User: The target is 7,8-dihydroneopterin aldolase from Pseudomonadota.

Target sequence: MQKSNLTPLKLANAAKSLRHVFVNDLIIDGHIGIYDHEKEKAQKIKISVDLAVEESEHPLQDDINNVLCYEAIVNNIETMVHSGHIHLVETLAENIAQMNLQDARVATVRVRVEKLEAFSNTASVGVEIERSRKL

Starting nanobody, numbered sequentially along the chain: EVQLVESGGGLVQPGGSLTLSCAASGFTLPTQLMAWYRQAPGKKRELVAGIINIGFLLYADSVKGRFTISRDNAKNSVYLQMNSLRAEDTAVYYCAALTFDTRRSIGYYYWGQGTLVTVSS

This is the structural model for those sequences.
């Protein structure tokens, strides 16, 4: 019984080609903290993003509005961190995930955000999340 | 030359509303961020709301649900609708823009002169 009669419906969906786009170990100085009485001390934050992007039967014209570009991903993350908006690594990870999911070609995004200086006896602490576009 | 001109500030009672406007001109590079920052006396300038070039919206937690940022690309203008204003919203509000020169990997920030918002109980 070697023929699988249970070819999953996922297999039909998995016939779509997926391309990985990623940013590994982006290090940014940022202000992350929840304390109201502020200590304006930047910390090193390490960010990694992995995207599963649907490859389409590409019309030749992938204009700038639809092009996935890792430079743009890096620039948008840096903009988000340096805007001074973010207090929690979990909030930053969620925002990065939602930002990348705005592109309908992105099926899944995984975001890892690490604080590198939180404890002297750890290399890092942080969060990793994975989000998928609902279909 | 680059100009950011804010308007719409003033005195308002708690619970009131104001709309801030920012007219932008003179940019030769695409903007990466258009945003409103504020600075209260004795405090650092902080982000209130922003629009990243791909349309992603940023809001400070303290203003979520009360403030709305929008833009009108035809008029090169950015707006901040402020509702349910509180005394702690009193600050000078600055329009800001960030541009990237990707060839040189350099970002440039531009700031308006600021418009004062006072929420007085």
């Amino acid at each position: 019984m070697q023929k699988s009669n249970l070819t999953p419906l996922k297999l039909a969906n998995a016939a779509k080609s997926l391309r990985h786009v990623f940013v590994n170990d982006l290090i940014i100085d940022g202000h992350i903290g929840i304390y109201d009485h502020e200590k304006e001390k930047a910390q090193k934050i390490k960010i990694s993003v992995d995207l599963a992007v649907e490859e389409s039967e590409h019309p030749l014209q992938d204009d700038i509005n639809n092009v996935l570009c890792y430079e743009a991903i890096v620039n948008n993350i840096e903009t988000m961190v340096h805007s001074g908006h973010i207090h929690l690594v979990e909030t930053l990870a969620e925002n990065i995930a939602q930002m990348n999911l705005q592109d309908a070609r992105v099926a899944t995004v995984r975001v890892r955000v690490e604080k590198l200086e939180a404890f002297s006896n750890t290399a890092s602490v942080g969060v990793e999340i994975e989000r998928s576009r609902k279909l | 030359e680059v100009q950011l001109v804010e308007s719409g500030g003033g005195l308002v009672q708690p619970g009131g509303s104001l709309t801030l406007s920012c007219a932008a001109s003179g940019f030769t590079l695409p903007t990466q961020l258009m945003a409103w920052y504020r600075q209260a006396p004795g405090k650092k300038r902080e982000l209130v709301a922003g629009i990243i070039n791909i349309g992603f919206l940023l809001y400070a937690d303290s203003v979520k649900g009360r403030f709305t940022i929008s833009r009108d690309n035809a008029k090169n203008s950015v707006y901040l609708q402020m509702n349910s204003l509180r005394a702690e919203d009193t600050a000078v509000y600055y329009c800001a823009a960030l541009t990237f020169d990707t060839r040189r990997s350099i970002g440039y920030y531009y700031w308006g002169q600021g418009t004062l918002v006072t929420v007085s109980s």

None of these binders has been made or tested; all structures and binding effects are predictions.

What does G107->W do in the binder's CDR3?

Expert: It makes the design far less likely to bind, by the model. G107 has no steady contact with the target, and the tryptophan variant cannot be placed reliably, so the contacts do not explain the drop. The start remains the running best.

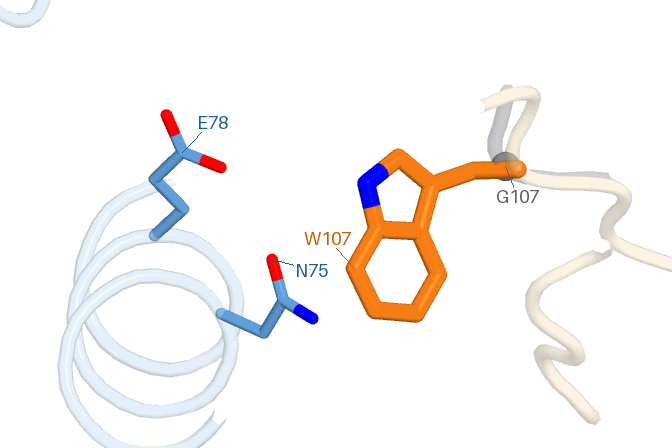
G107->W is overlaid on the earlier pose near target N75 and E78, with the old residue gray, the new one orange and target residues blue. Each close-up shows one of several predicted models, with close polar atoms joined by dashes; the text goes by what most predictions agree on, which may be fewer bonds.

User: What about L58->Y in CDR2?

Expert: Predicted binding becomes far less likely. L58 only grazes target S83 and H85, and with tyrosine no dependable pose emerges. The larger ring may be hard to accommodate there. L58 stays.

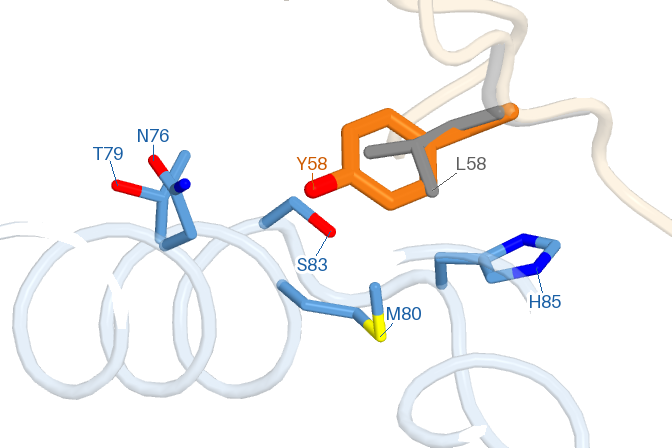
L58->Y is overlaid on the earlier pose beside target M80, S83 and H85.

User: And F56->H + L98->Q?

Expert: The model finds this pair far less likely to bind, and it is dropped. F56 in CDR2 rests against target M80, N95, Q98, M99 and Q102, while L98 in CDR3 touches target T79. Both substitutions make hydrophobic side chains polar, which could weaken that packing, but the variant has no reliable pose and neither can be blamed alone.

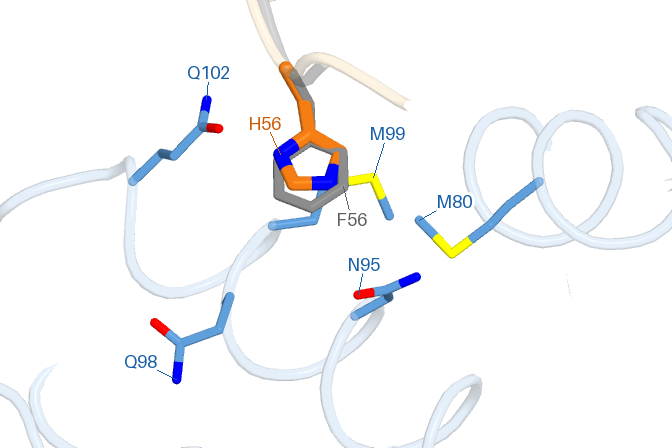
F56->H is overlaid on the earlier pose among target M80, N95, Q98, M99 and Q102.

User: How does S105->R + Y109->D in CDR3 fare?

Expert: It is more likely to bind, by the model, and becomes the running best. Neither old residue has a steady target contact. Now R105 forms a salt bridge with target E78, and D109 lies against target I34.

The pose also shifts. Binder L33 moves from target T79 to S83, binder Y37 and W111 reach target I34, and the backbone of binder I54 loses its hydrogen bond to target Q102. Pairing opposite charges plausibly helps, though this step does not separate the substitutions.

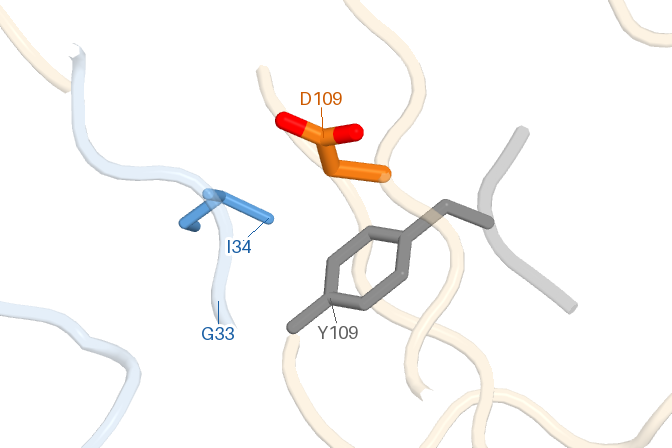
Y109->D is shown with target G33 and I34.

User: What happens with F56->L on that design?

Expert: Binding is far less likely in the prediction, so F56 is kept. No trustworthy pose remains to show what leucine touches. It is hydrophobic too, which suggests that the patch around target M80 and M99 favors the breadth and flat shape of the phenyl ring.

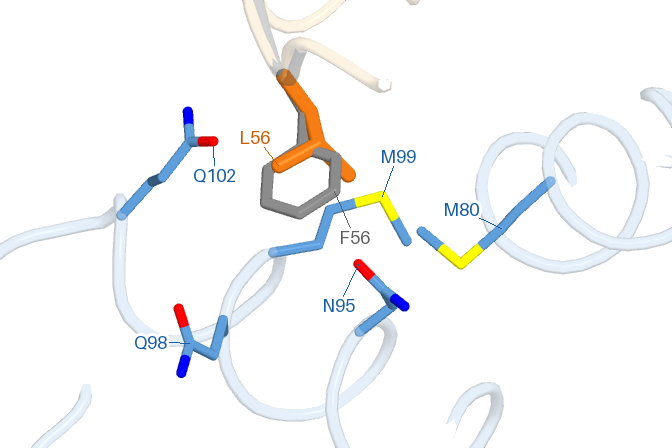
F56->L is overlaid on the earlier pose among target M80, N95, Q98, M99 and Q102.

User: And F56->V?

Expert: This variant is also far less likely to bind, by the model, and is set aside. It cannot be positioned with confidence. Valine is shorter than leucine and probably cannot span the helical surface that F56 covers.

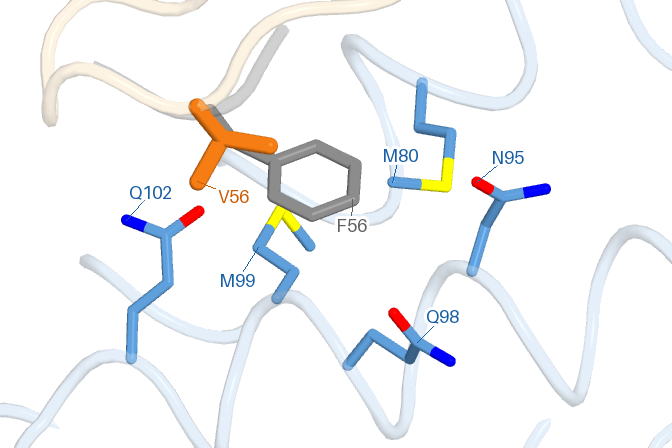
F56->V is overlaid on the earlier pose among target M80, N95, Q98, M99 and Q102.

User: What does I52->H do in CDR2?

Expert: The predicted likelihood of binding falls sharply, and I52 stays. Isoleucine sits against target T79 and M80, whereas the histidine variant has no credible pose. A polar ring may be a poor match for the threonine methyl group and the methionine chain.

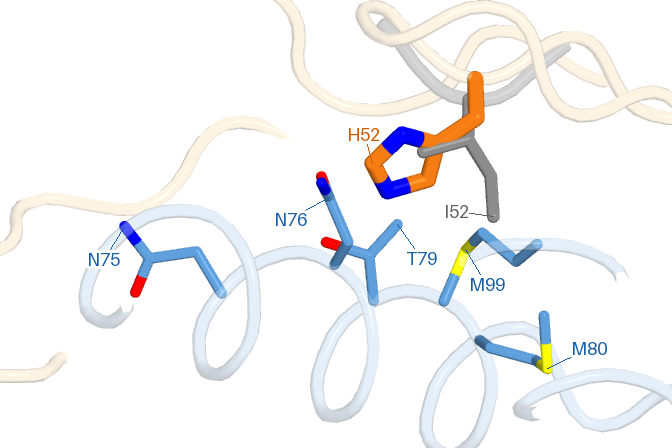
I52->H is overlaid on the earlier pose near target N76, T79 and M80.

User: What does G107->W do now, with R105 and D109 present?

Expert: Here the model rates it more likely to bind, and it joins the running best. Where glycine has no lasting contact, W107 lies against target E78, T79 and H82. Binder L98 and D109 also reach target H82, D109 with a hydrogen bond, while binder Y37, D109 and W111 leave target I34.

The same substitution does badly in the first step, so its effect depends on the background. Perhaps the pose that comes with R105 and D109 lets the broad indole ring settle on the helix.

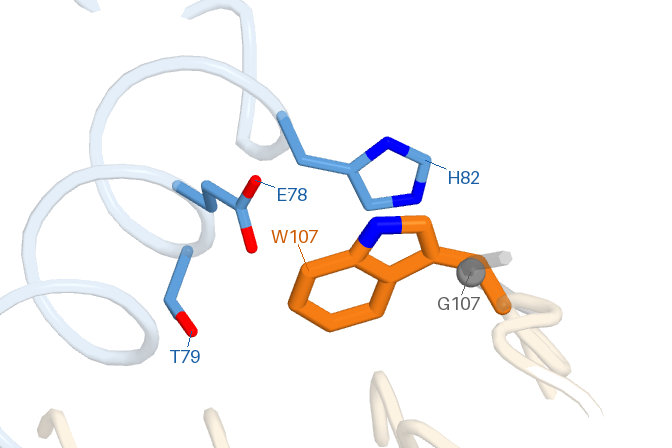
G107->W is shown with target E78, T79 and H82.

User: How about F100->L in CDR3?

Expert: Binding becomes more likely, by the model, and L100 is carried forward. F100 only brushes target N75 in the preceding design. Leucine packs against it, and binder R105 gains a hydrogen bond to the same asparagine. The smaller side chain may fit more closely and leave room for the arginine.

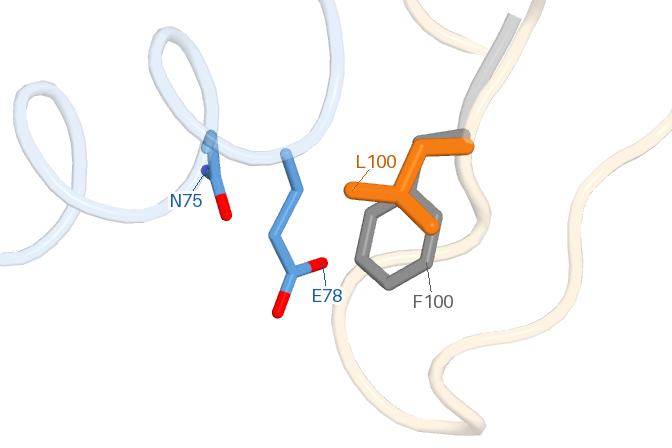
F100->L is shown with target N75 and E78.

User: What comes of I54->Y + W107->S?

Expert: The pair is predicted to be far less likely to bind, and neither is kept. I54 in CDR2 touches target N76 and M99, and W107 covers target E78, T79 and H82. Neither replacement holds a steady contact.

Binder L33 slips from target S83 to T79, binder L98 leaves target H82, and framework K44 loses a salt bridge with target E40. New hydrogen bonds from binder Q32 to target N76 and T79 apparently do not compensate. This step alone cannot divide the blame.

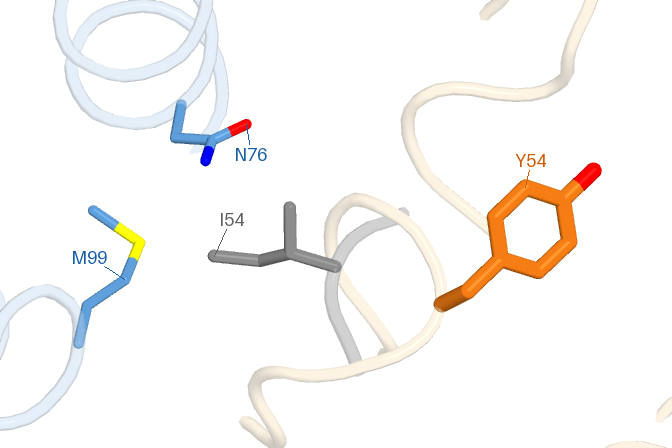
I54->Y is shown with target N76 and M99.

User: And F56->V + Y59->F, both in CDR2?

Expert: By the model, this design is less likely to bind, so the running best stands. V56 retains only target M99 from the ring's patch, and binder I52 loses target N76 and M80. F59 keeps the hydrogen bond that Y59 makes to target H85, as expected for a bond made through the backbone.

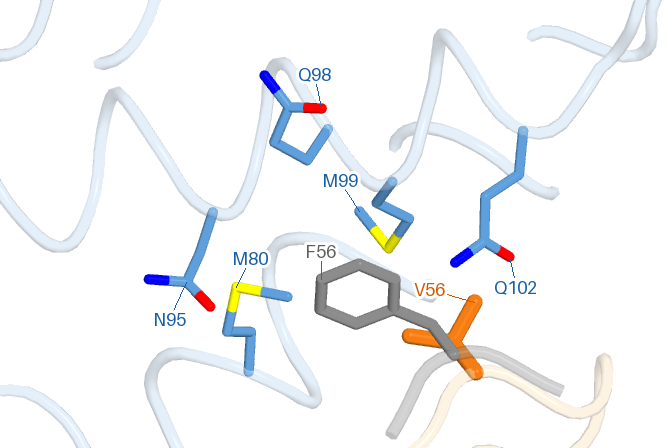
F56->V is shown with target M80, N95, Q98, M99 and Q102.

User: What does W107->S do alone?

Expert: It leaves the design less likely to bind in the model, and W107 stays. Serine, probably too small to reach, loses the packing against target E78, T79 and H82. Binder Q32, L33 and K44 change contacts just as they do with I54->Y + W107->S. That pair fares worse still, suggesting that I54->Y carries its own cost.

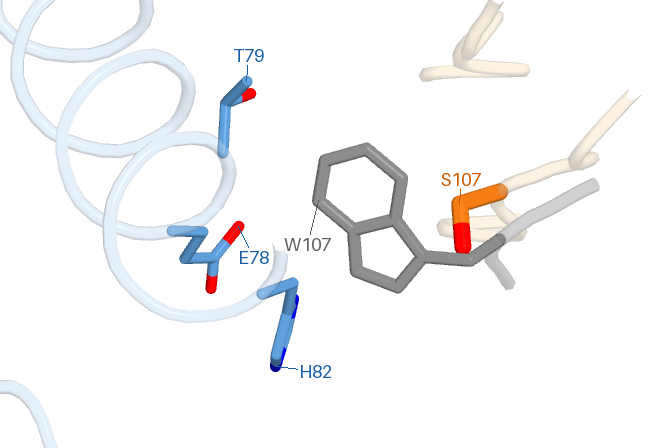
W107->S is shown with target E78, T79 and H82.

User: What about D109->T?

Expert: The predicted likelihood of binding is about the same, and the running best keeps D109. Aspartate touches target H82 and hydrogen bonds to it, while threonine has no steady contact. Those interactions therefore seem to add little, perhaps because water can satisfy the same polar groups.

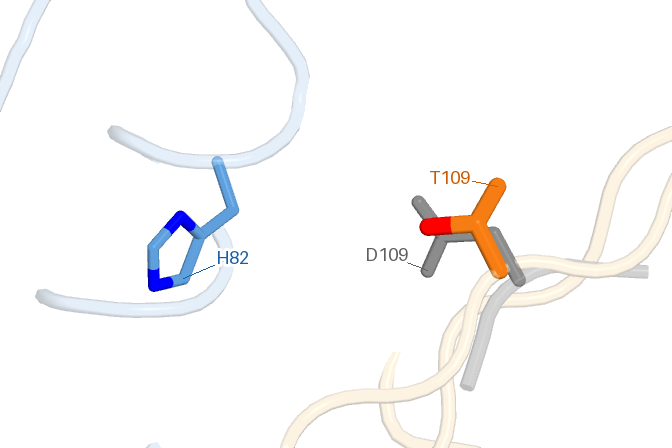
D109->T is shown with target H82.

User: How does F56->I fare?

Expert: The model makes it less likely to bind, so it is not kept. Isoleucine holds target M99 but gives up M80, N95, Q98 and Q102. Binder I54 also loses target N76 and M99, although binder N53 gains a hydrogen bond to target N76. A branched chain again seems unable to replace the ring.

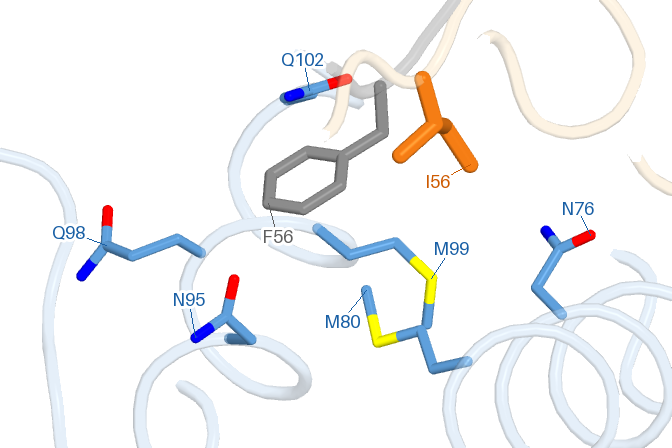
F56->I is shown with target N76, M80, N95, Q98, M99 and Q102.

User: And F56->V alone on the running best?

Expert: Binding is less likely, by the model, and F56 remains. Valine reaches only target M99, so this substitution is costly even without Y59->F. The drop is milder than for the earlier lone F56->V, and a pose survives, possibly because W107 and L100 now help hold the binder in place.

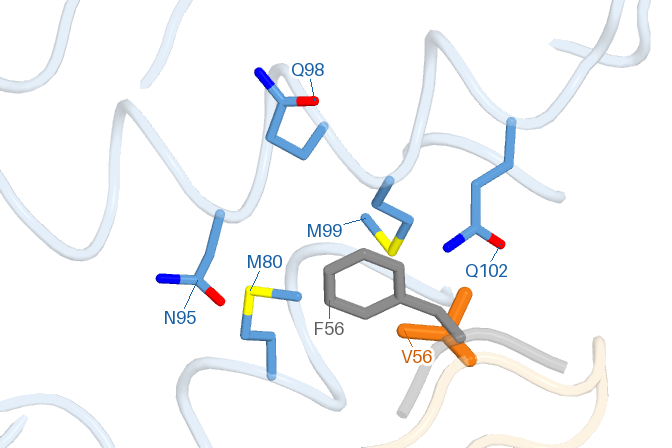
F56->V is shown with target M80, N95, Q98, M99 and Q102.

User: Which design ranks highest overall, and what does this target want from a binder?

Expert: The design carrying F100->L + S105->R + G107->W + Y109->D ranks highest. By the model, it is far more likely to bind than the start, and its interface is predicted with confidence.

Its sequence: EVQLVESGGGLVQPGGSLTLSCAASGFTLPTQLMAWYRQAPGKKRELVAGIINIGFLLYADSVKGRFTISRDNAKNSVYLQMNSLRAEDTAVYYCAALTLDTRRRIWYDYWGQGTLVTVSS

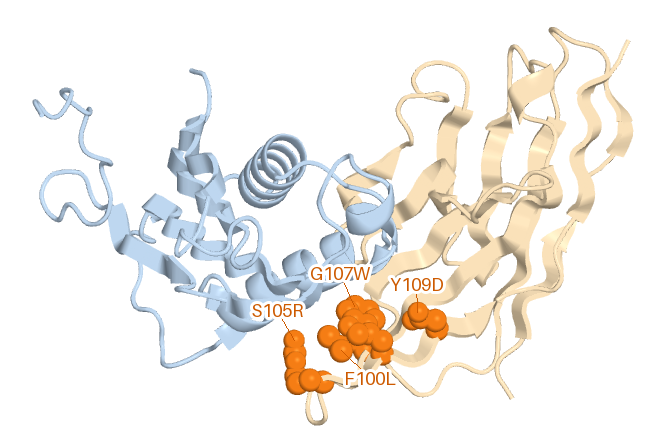
The whole final complex shows the target in pale blue and the binder in pale orange, with side chains that differ from the start as orange spheres.

The predictions favor broad packing against the target's helices. In the binder's CDR2, that means phenylalanine at 56 across target M80, N95, Q98, M99 and Q102, supported by isoleucines at 52 and 54. In CDR3, they favor tryptophan at 107 over target E78, T79 and H82, and leucine at 100 against target N75. Arginine at 105 pairs with target E78, though its benefit is seen only together with Y109->D. Binder position 109 accepts threonine about as well as aspartate.

They disfavor smaller aliphatic side chains at binder position 56, histidine at 52 and serine at 107. Tyrosine at 58 and the polar pair F56->H + L98->Q do poorly on the starting design, and tyrosine at 54 is probably best avoided too. Tryptophan at 107 needs the right neighbors: it is disfavored on the starting loop and favored once R105 and D109 are in place.